Editing a minibinder against an HTH arsR-type protein

The target was the HTH arsR-type domain-containing protein from Acidihalobacter aeolianus.

Target sequence: MSRALKSLAHPLRLALLDTLGDKEMSTKELQQQVGSTQQNVLQHLGILHDGGWVARRRIGPSYIYRANTTGTTEVYELIKDIIYPS

Starting binder: MSKERKKKIRKEVKEKLKEIKEDLGEMDGEEVAIFARVMKRFIREKFGDDEVVEELLDALEKVAKKL

A model of the two together, with the target as the first chain:
């Protein structure tokens, strides 16, 4: 099982990704939606970022997060044969 | 899309979800449903929204509800 999929094996990380959807959200906005501490949200966003599930961009002193579909090569490898049988 | 192709997609999705659930530890039904919803979004973005992709996504959601 890939590292990218293991980075999803936590309720808060699943909730963060589900909340993001196709939106861009700050850490504060995500914190308010999932009902956790800033430190906890930042820790799990870091894990998601390292796993390729989120991208971030800087706006002034803050970061804005979004789902990162281009970084999930391991998802592609898991399902490509279902979509493109050889 | 043929009926045989739809059955094959459902079977393969079921097998993959079972492997994922076992490897990531026990997830409850709500966690599996959220996982399926998240994966559905990433798969649609990565592969597009054609008939084959939509059948895979439908199978993913339905199988996740049963696991």
């Amino acid at each position: 099982m890939s590292r990218a999929l293991k980075s999803l094996a936590h309720p808060l990380r699943l909730a963060l990704l589900d909340t993001l959807g196709d939106k861009e959200m700050s850490t504060k906005e995500l914190q308010q939606q999932v009902g956790s501490t800033q430190q906890n949200v930042l820790q799990h966003l870091g894990i998601l970022h390292d796993g390729g599930w989120v991208a971030r961009r800087r706006i002034g002193p803050s970061y804005i997060y979004r789902a990162n579909t281009t970084g999930t090569t391991e998802v592609y490898e898991l399902i490509k044969d279902i979509i493109y049988p050889s | 899309m043929s009926k045989e192709r739809k059955k094959k997609i459902r079977k393969e999705v079921k097998e993959k979800l079972k492997e994922i659930k076992e490897d990531l530890g026990e997830m409850d039904g709500e966690e599996v449903a959220i996982f399926a919803r998240v994966m559905k979004r990433f798969i649609r973005e990565k592969f597009g929204d054609d008939e084959v992709v939509e059948e895979l996504l439908d199978a993913l959601e339905k199988v996740a509800k049963k696991l």

All structures and binding effects here were computed and would need experiments to confirm them.

Round 1. With E12H+F47N applied, predicted binding was reduced. E12 had rested against target I82, and F47, in a binder loop, had covered target Y76, I79, I83 and Y84. The variant could not be placed reliably, but a small polar asparagine seemed a poor substitute for a ring on that greasy patch.

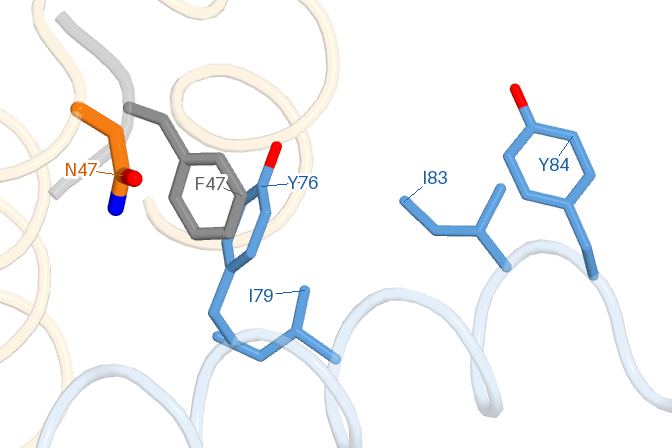
F47N near target Y76, I79, I83 and Y84, with the old side chain gray, the new one orange and target residues blue. Here and below, any dashes link polar atoms that lie close in one sampled model; the text goes by what most predictions agree on, which may be fewer bonds.

Round 2. The predicted effect of E12P+F42W was weaker binding. F42, on binder helix 2, had sat among target L17, W53 and the stretch from A67 to T72. No dependable pose emerged. Proline may have disrupted helix 1, or tryptophan may have crowded the pocket.

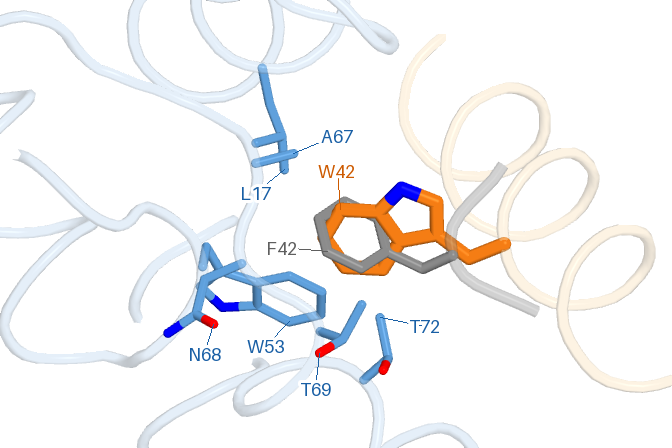
F42W with target L17, W53, T69 and T72.

Round 3. Carrying V38M+E45A, the binder was predicted to bind less well than the baseline. V38 had met target L17 and D18, and E45 had leaned on target T69. With the new pose uncertain, crowding by the longer methionine and loss of the T69 contact were only possible explanations.

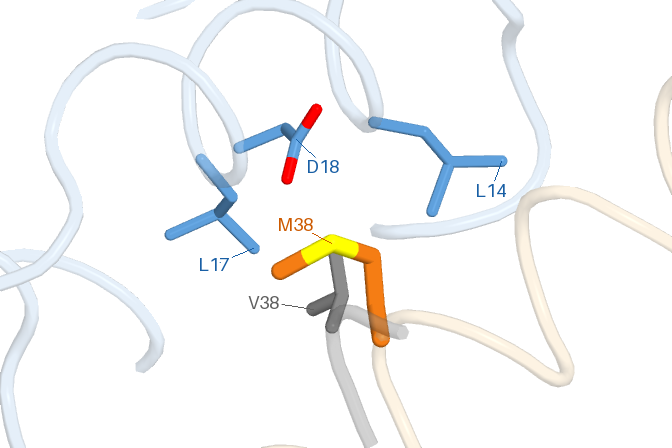
V38M with target L14, L17 and D18.

Round 4. Due to D23E+I43L, the modelled interaction was undermined. D23 had touched target M1, and I43 had lain against target I79. Both edits were conservative, yet the variant had no trustworthy placement, so the contacts could not explain the loss.

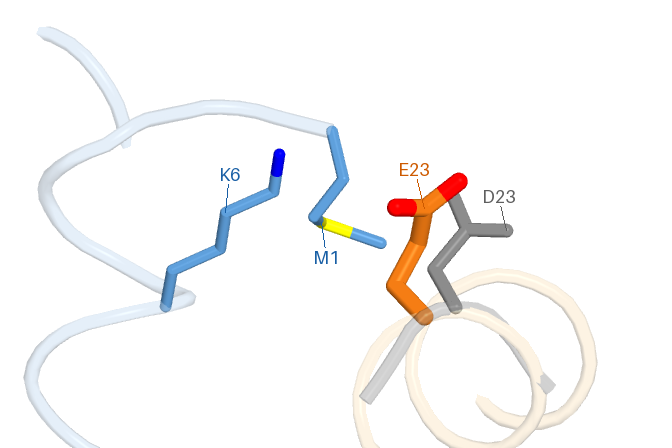
D23E, laid onto the earlier pose, with target M1 and K6.

Round 5. For R5I+R41V, the predicted outcome was a large loss of affinity. R5 had hydrogen-bonded to the backbone of target I83, and R41 had formed a salt bridge with target D18. The variant's pose was unresolved, but neither hydrophobic replacement could have supplied those polar interactions.

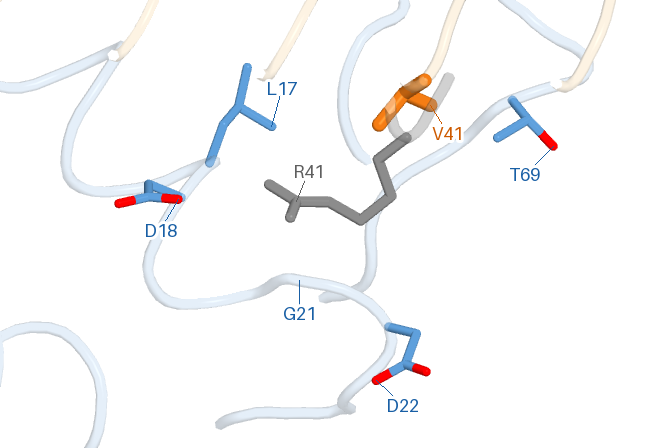
R41V, laid onto the earlier pose, with target D18, G21 and D22.

Round 6. With E31V+I34L applied, predicted binding was enhanced. On binder helix 2, E31 had only grazed target P11 and L14, whereas valine settled against P11. L34 kept the contacts with target L14 and D18 and added A15. Removing a charge beside nonpolar residues and extending the packing could both have helped. This became the baseline.

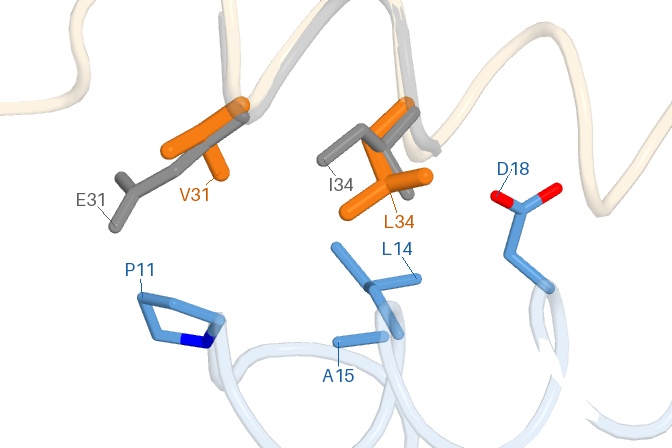
E31V+I34L with target P11, L14, A15 and D18.

Round 7. The expected effect of V13W+I20Y+M39R was much weaker binding. V13 had been marginally in contact with target I82, I20 had met target M1, and M39 had lain near target L8, V75 and L78. No reliable pose was found. Two bulky rings and a charge facing hydrophobic residues were all plausible problems.

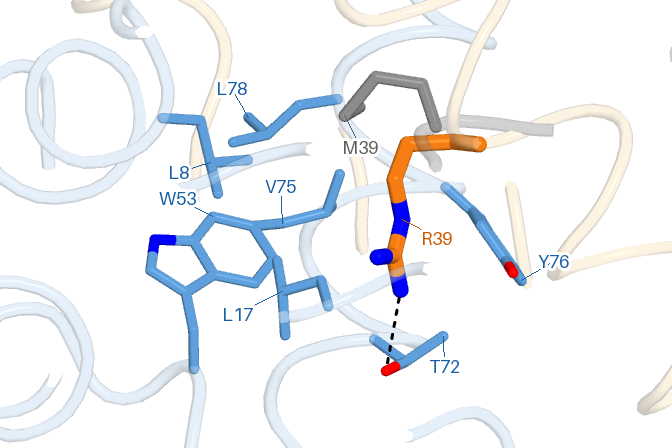
M39R with target L8, V75 and L78.

Round 8. Carrying I9F+K46Q+V53Y, the binder was severely impaired in predicted binding. I9 had contacted target I82, V53 had skimmed target I83, and K46 had hydrogen-bonded to the backbone of target T70 and T72. The new aromatics may have been too large, though the uncertain pose left that open.

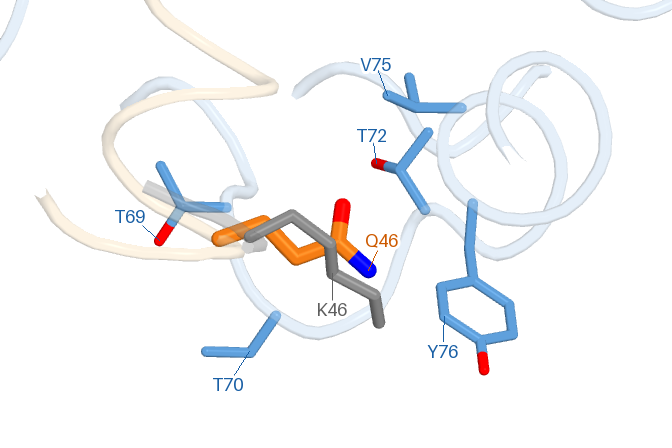
K46Q with target T69, T70 and T72.

Round 9. Due to R37K+I43L, the predicted interaction was weakened. Lysine preserved the salt bridge to target D18, but L43 left target V75 and I79 for T72. I43L had also appeared in round 4, which suggested, without isolating the edit, that isoleucine fitted this hydrophobic spot better.

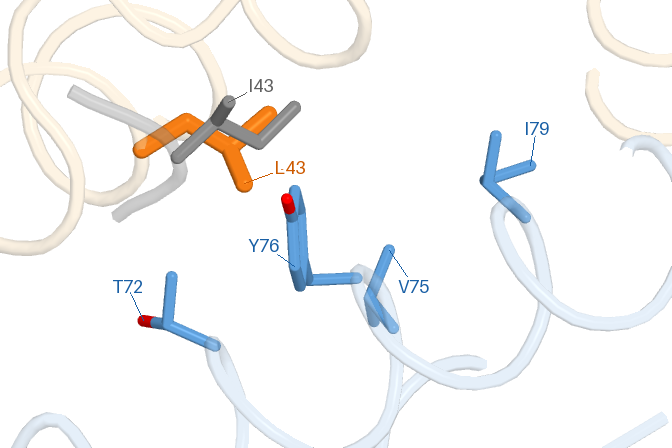
I43L with target T72, V75 and I79.

Round 10. For R5F+K16I+I43W, the prediction was a steep drop in affinity. F5 lay against target I83 and Y84 but gave up arginine's hydrogen bonds to the backbone of I82 and I83. Position 16 shifted from target L78 to I79. W43 kept target V75 and I79 and added a backbone hydrogen bond to T72, so extra contacts were no guarantee of improvement.

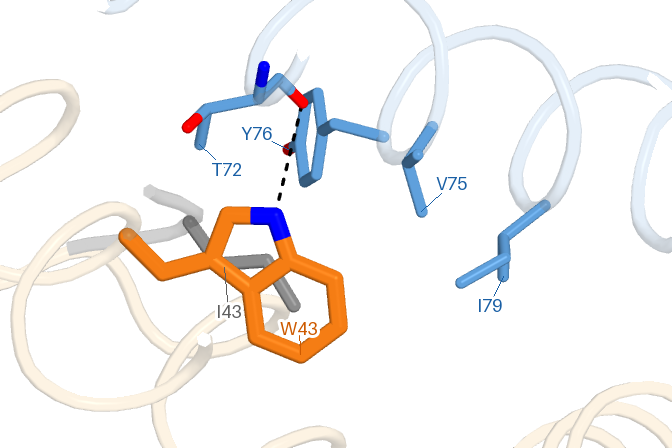
I43W with target T72, V75 and I79.

Round 11. With K16L+D23E applied, modelled binding was strengthened. On helix 1, the longer E23 kept target M1 and also reached A9. L16 only brushed target L5 and L78, where lysine had rested on L78, but it removed a charge from nonpolar surroundings. Since D23E had lost alongside I43L, the accompanying edit or the changed baseline seemed to matter. Both edits were kept.

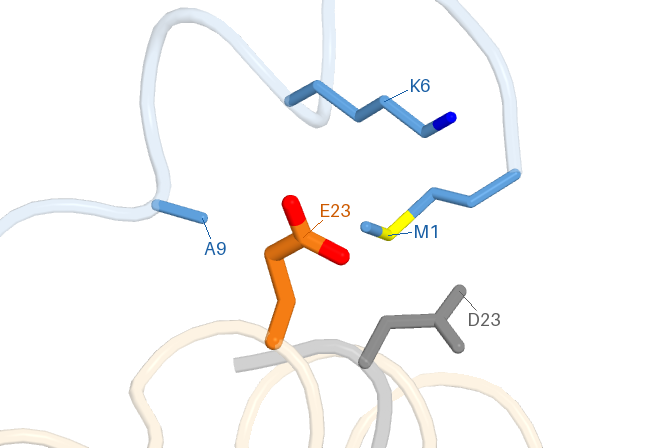
D23E with target M1, K6 and A9.

Round 12. The computed effect of R5E+E23D was far weaker binding. Glutamate could not donate arginine's hydrogen bond to the backbone of target I83 and hardly reached Y84. D23 held target M1 but fell short of A9. Either loss could have contributed.

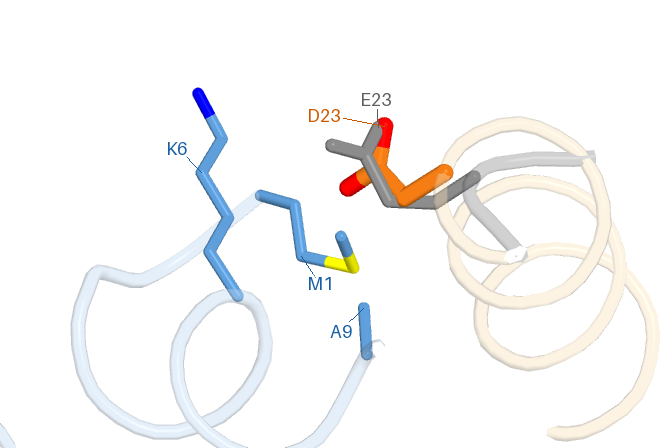
E23D with target M1, K6 and A9.

Round 13. Carrying K8R+K46N, the binder improved on the baseline in predicted binding. K8 had made no consistent contact, while R8 hydrogen-bonded to the backbone of target I82 and rested on P85. N46 stayed against target Y76 and gained a hydrogen bond to the backbone of T69. These bonds apparently outweighed the loss of R41's salt bridge to target D18, and both edits went forward.

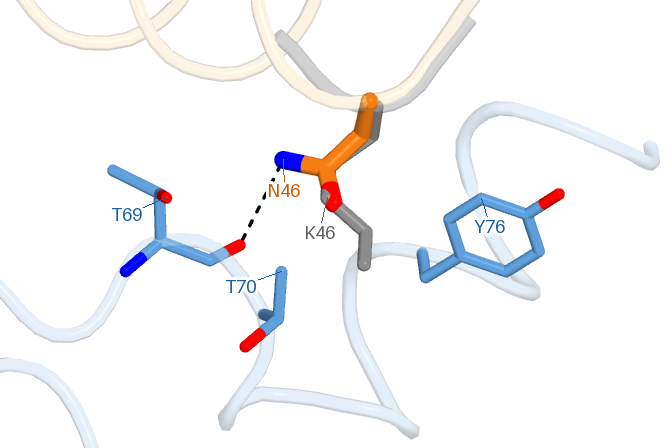
K46N with target T69, T70 and Y76.

Round 14. Due to R37N+F47Y, the computed interaction was undermined. The short, neutral N37 lost the salt bridge to target D18. Y47 kept the ring's contacts with target Y76, I79, K80 and I83 and added backbone hydrogen bonds to Y76 and K80. The missing charge pair was the more obvious suspect, although the hydroxyl could have carried its own cost.

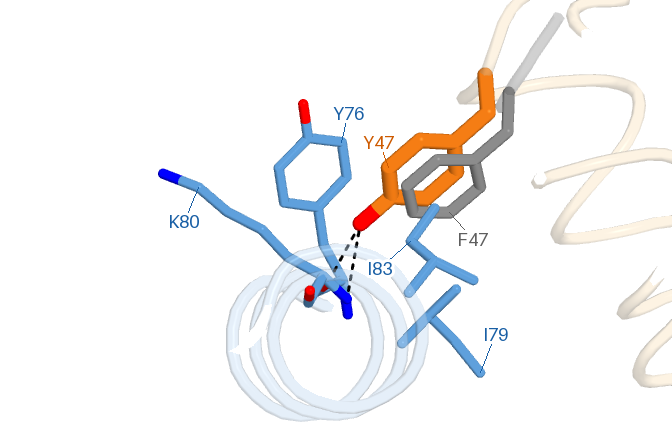
F47Y with target Y76, I79, K80 and I83.

Round 15. For N46Q+F47A, the predicted outcome was a major loss of affinity. Q46 kept the bond to target T69, added bonds to T72 and traded Y76 for V75. A47 retained only a faint contact with target I79. Stripping the ring from the hydrophobic patch probably cost more than the polar contacts returned.

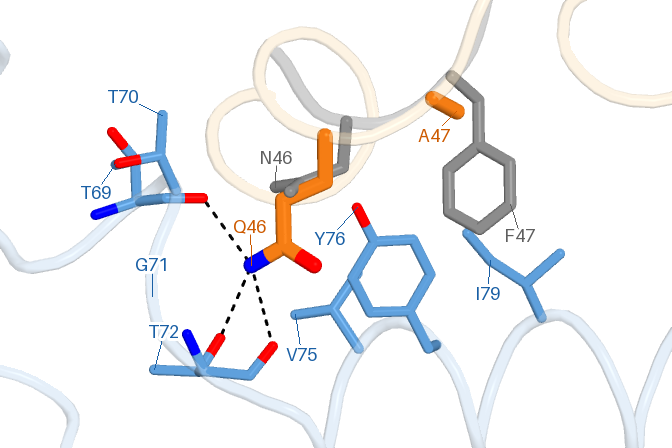
N46Q+F47A with target T69, T72, Y76 and I79.

Round 16. With I20V+V38I+L56V applied, binding was expected to be reduced. The shorter V20 and V56 drew back from target M1 and I83, respectively. I38 kept target L14 and L17 but lost D18, and nearby F42 lost target W53. Together with round 3, this hinted that position 38 had little spare room.

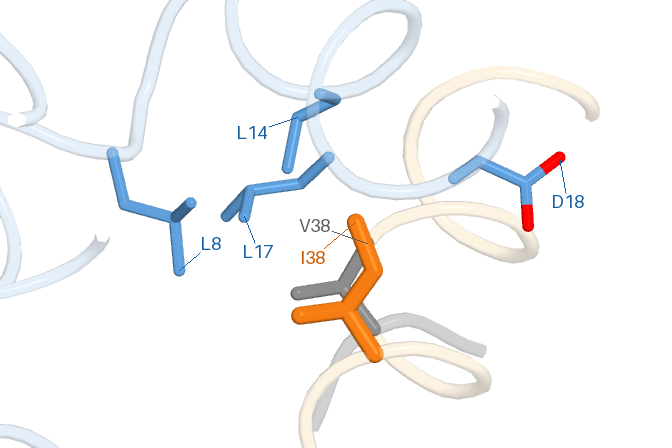
V38I with target L8, L14, L17 and D18.

Round 17. The predicted effect of V31A+V52K+L56V was stronger binding. A31 loosened the contact with target P11. On helix 3, K52 kept target Y84 but left I83, which V56 still touched and V53 now joined. I20 gained target L5 and M39 gained V75, while R5 lost its backbone hydrogen bond. The local contacts did not clearly explain the gain, though the binder may have seated differently. All three edits were kept, including L56V from the previous round's losing set.

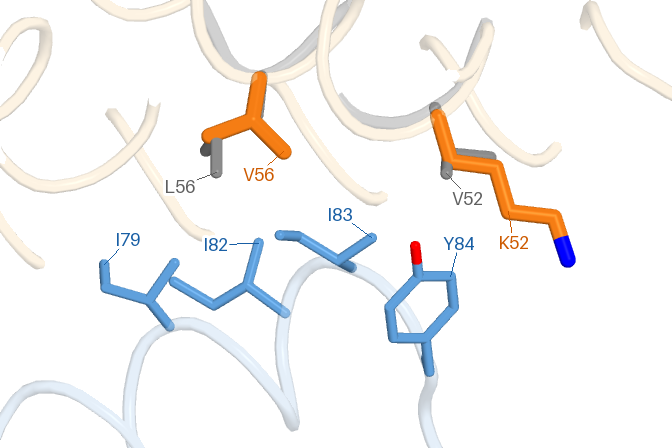
V52K+L56V with target I79, I82, I83 and Y84.

Round 18. Carrying I9E+F42Q, the binder was impaired in predicted binding. Position 9 remained at the fringe of target I82. Q42 hydrogen-bonded to the backbone of target N68 and G71 but abandoned the ring's packing against W53, T69, V75 and Y76, probably a poor exchange in a largely hydrophobic pocket.

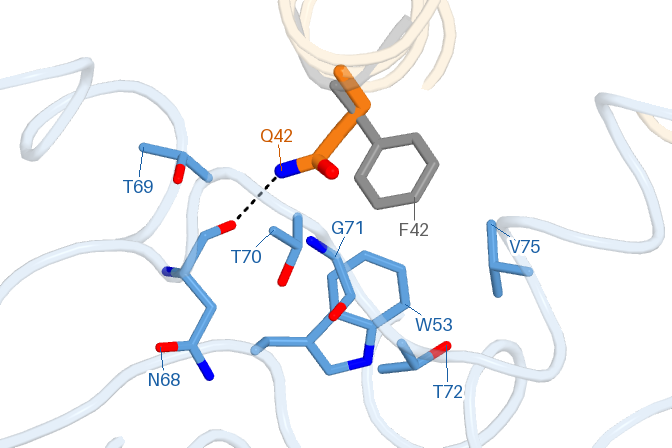
F42Q with target W53, N68, G71 and V75.

Round 19. Due to E12G+M39L, the modelled interaction was badly undermined. G12 nearly lost touch with target I82, and glycine may also have destabilized helix 1. L39 kept target I79 but lost V75, which the longer, more flexible methionine had reached.

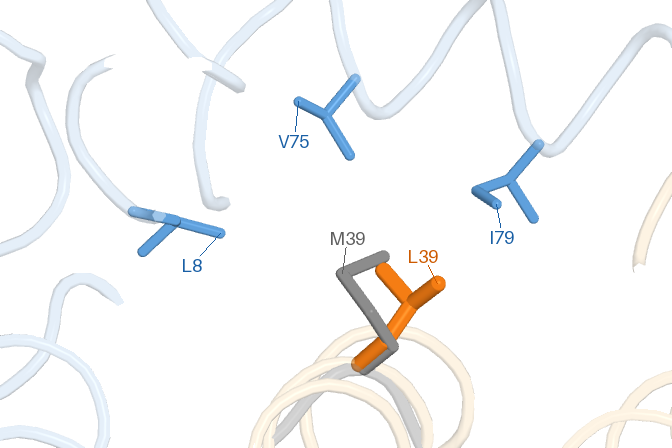
M39L with target L8, V75 and I79.

The best design was therefore the baseline from round 17, carrying K8R+K16L+D23E+E31A+I34L+K46N+V52K+L56V. It had a confidently modelled interface and far better predicted binding than the start.

Final binder: MSKERKKRIRKEVKELLKEIKEELGEMDGEAVALFARVMKRFIRENFGDDEKVEEVLDALEKVAKKL

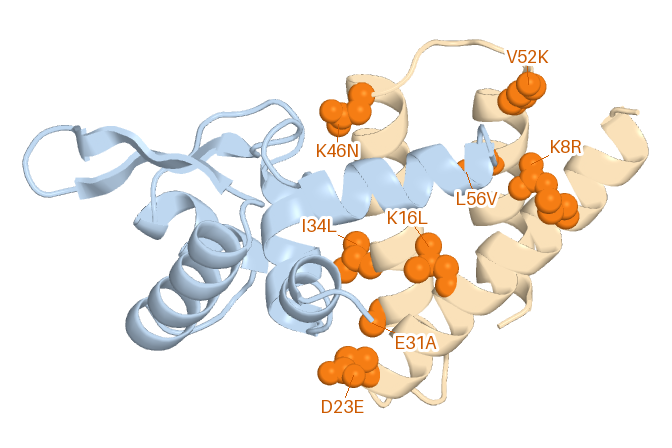
The final complex, with the target pale blue, the binder pale orange and the changed side chains as orange spheres.

No round tested a single edit, so the lessons for individual positions are inferences. The predictions favored a hydrophobic center built on binder helix 2 and the following loop. L34, F35 and a compact V38 covered the target surface from L5 to D18, while M39 and I43 met target I79. Phenylalanine suited position 42, against target W53, V75 and Y76, and position 47, against target Y76, I79 and I83. Valines at 53 and 56 completed the cover over target I83, with I20 and L24 facing the target's N-terminal end.

Around that center, the predictions favored polar side chains with the reach to meet a partner: R37 for target D18, R8 for the backbone of target I82, and N46 for the backbone of target T69. E12 lay against target I82, and E23 spanned target M1 and A9. R5 looked worth keeping, since every variant replacing it fared much worse, although its hydrogen bond was absent from the final model.

The predictions argued against proline or glycine at binder position 12, new bulky aromatics, larger residues at 38, a charge at 39, and giving up the rings at 42 or 47. Even isoleucine to leucine at 43 appeared only in losing variants, and added hydrogen bonds did not rescue designs that had surrendered the central packing.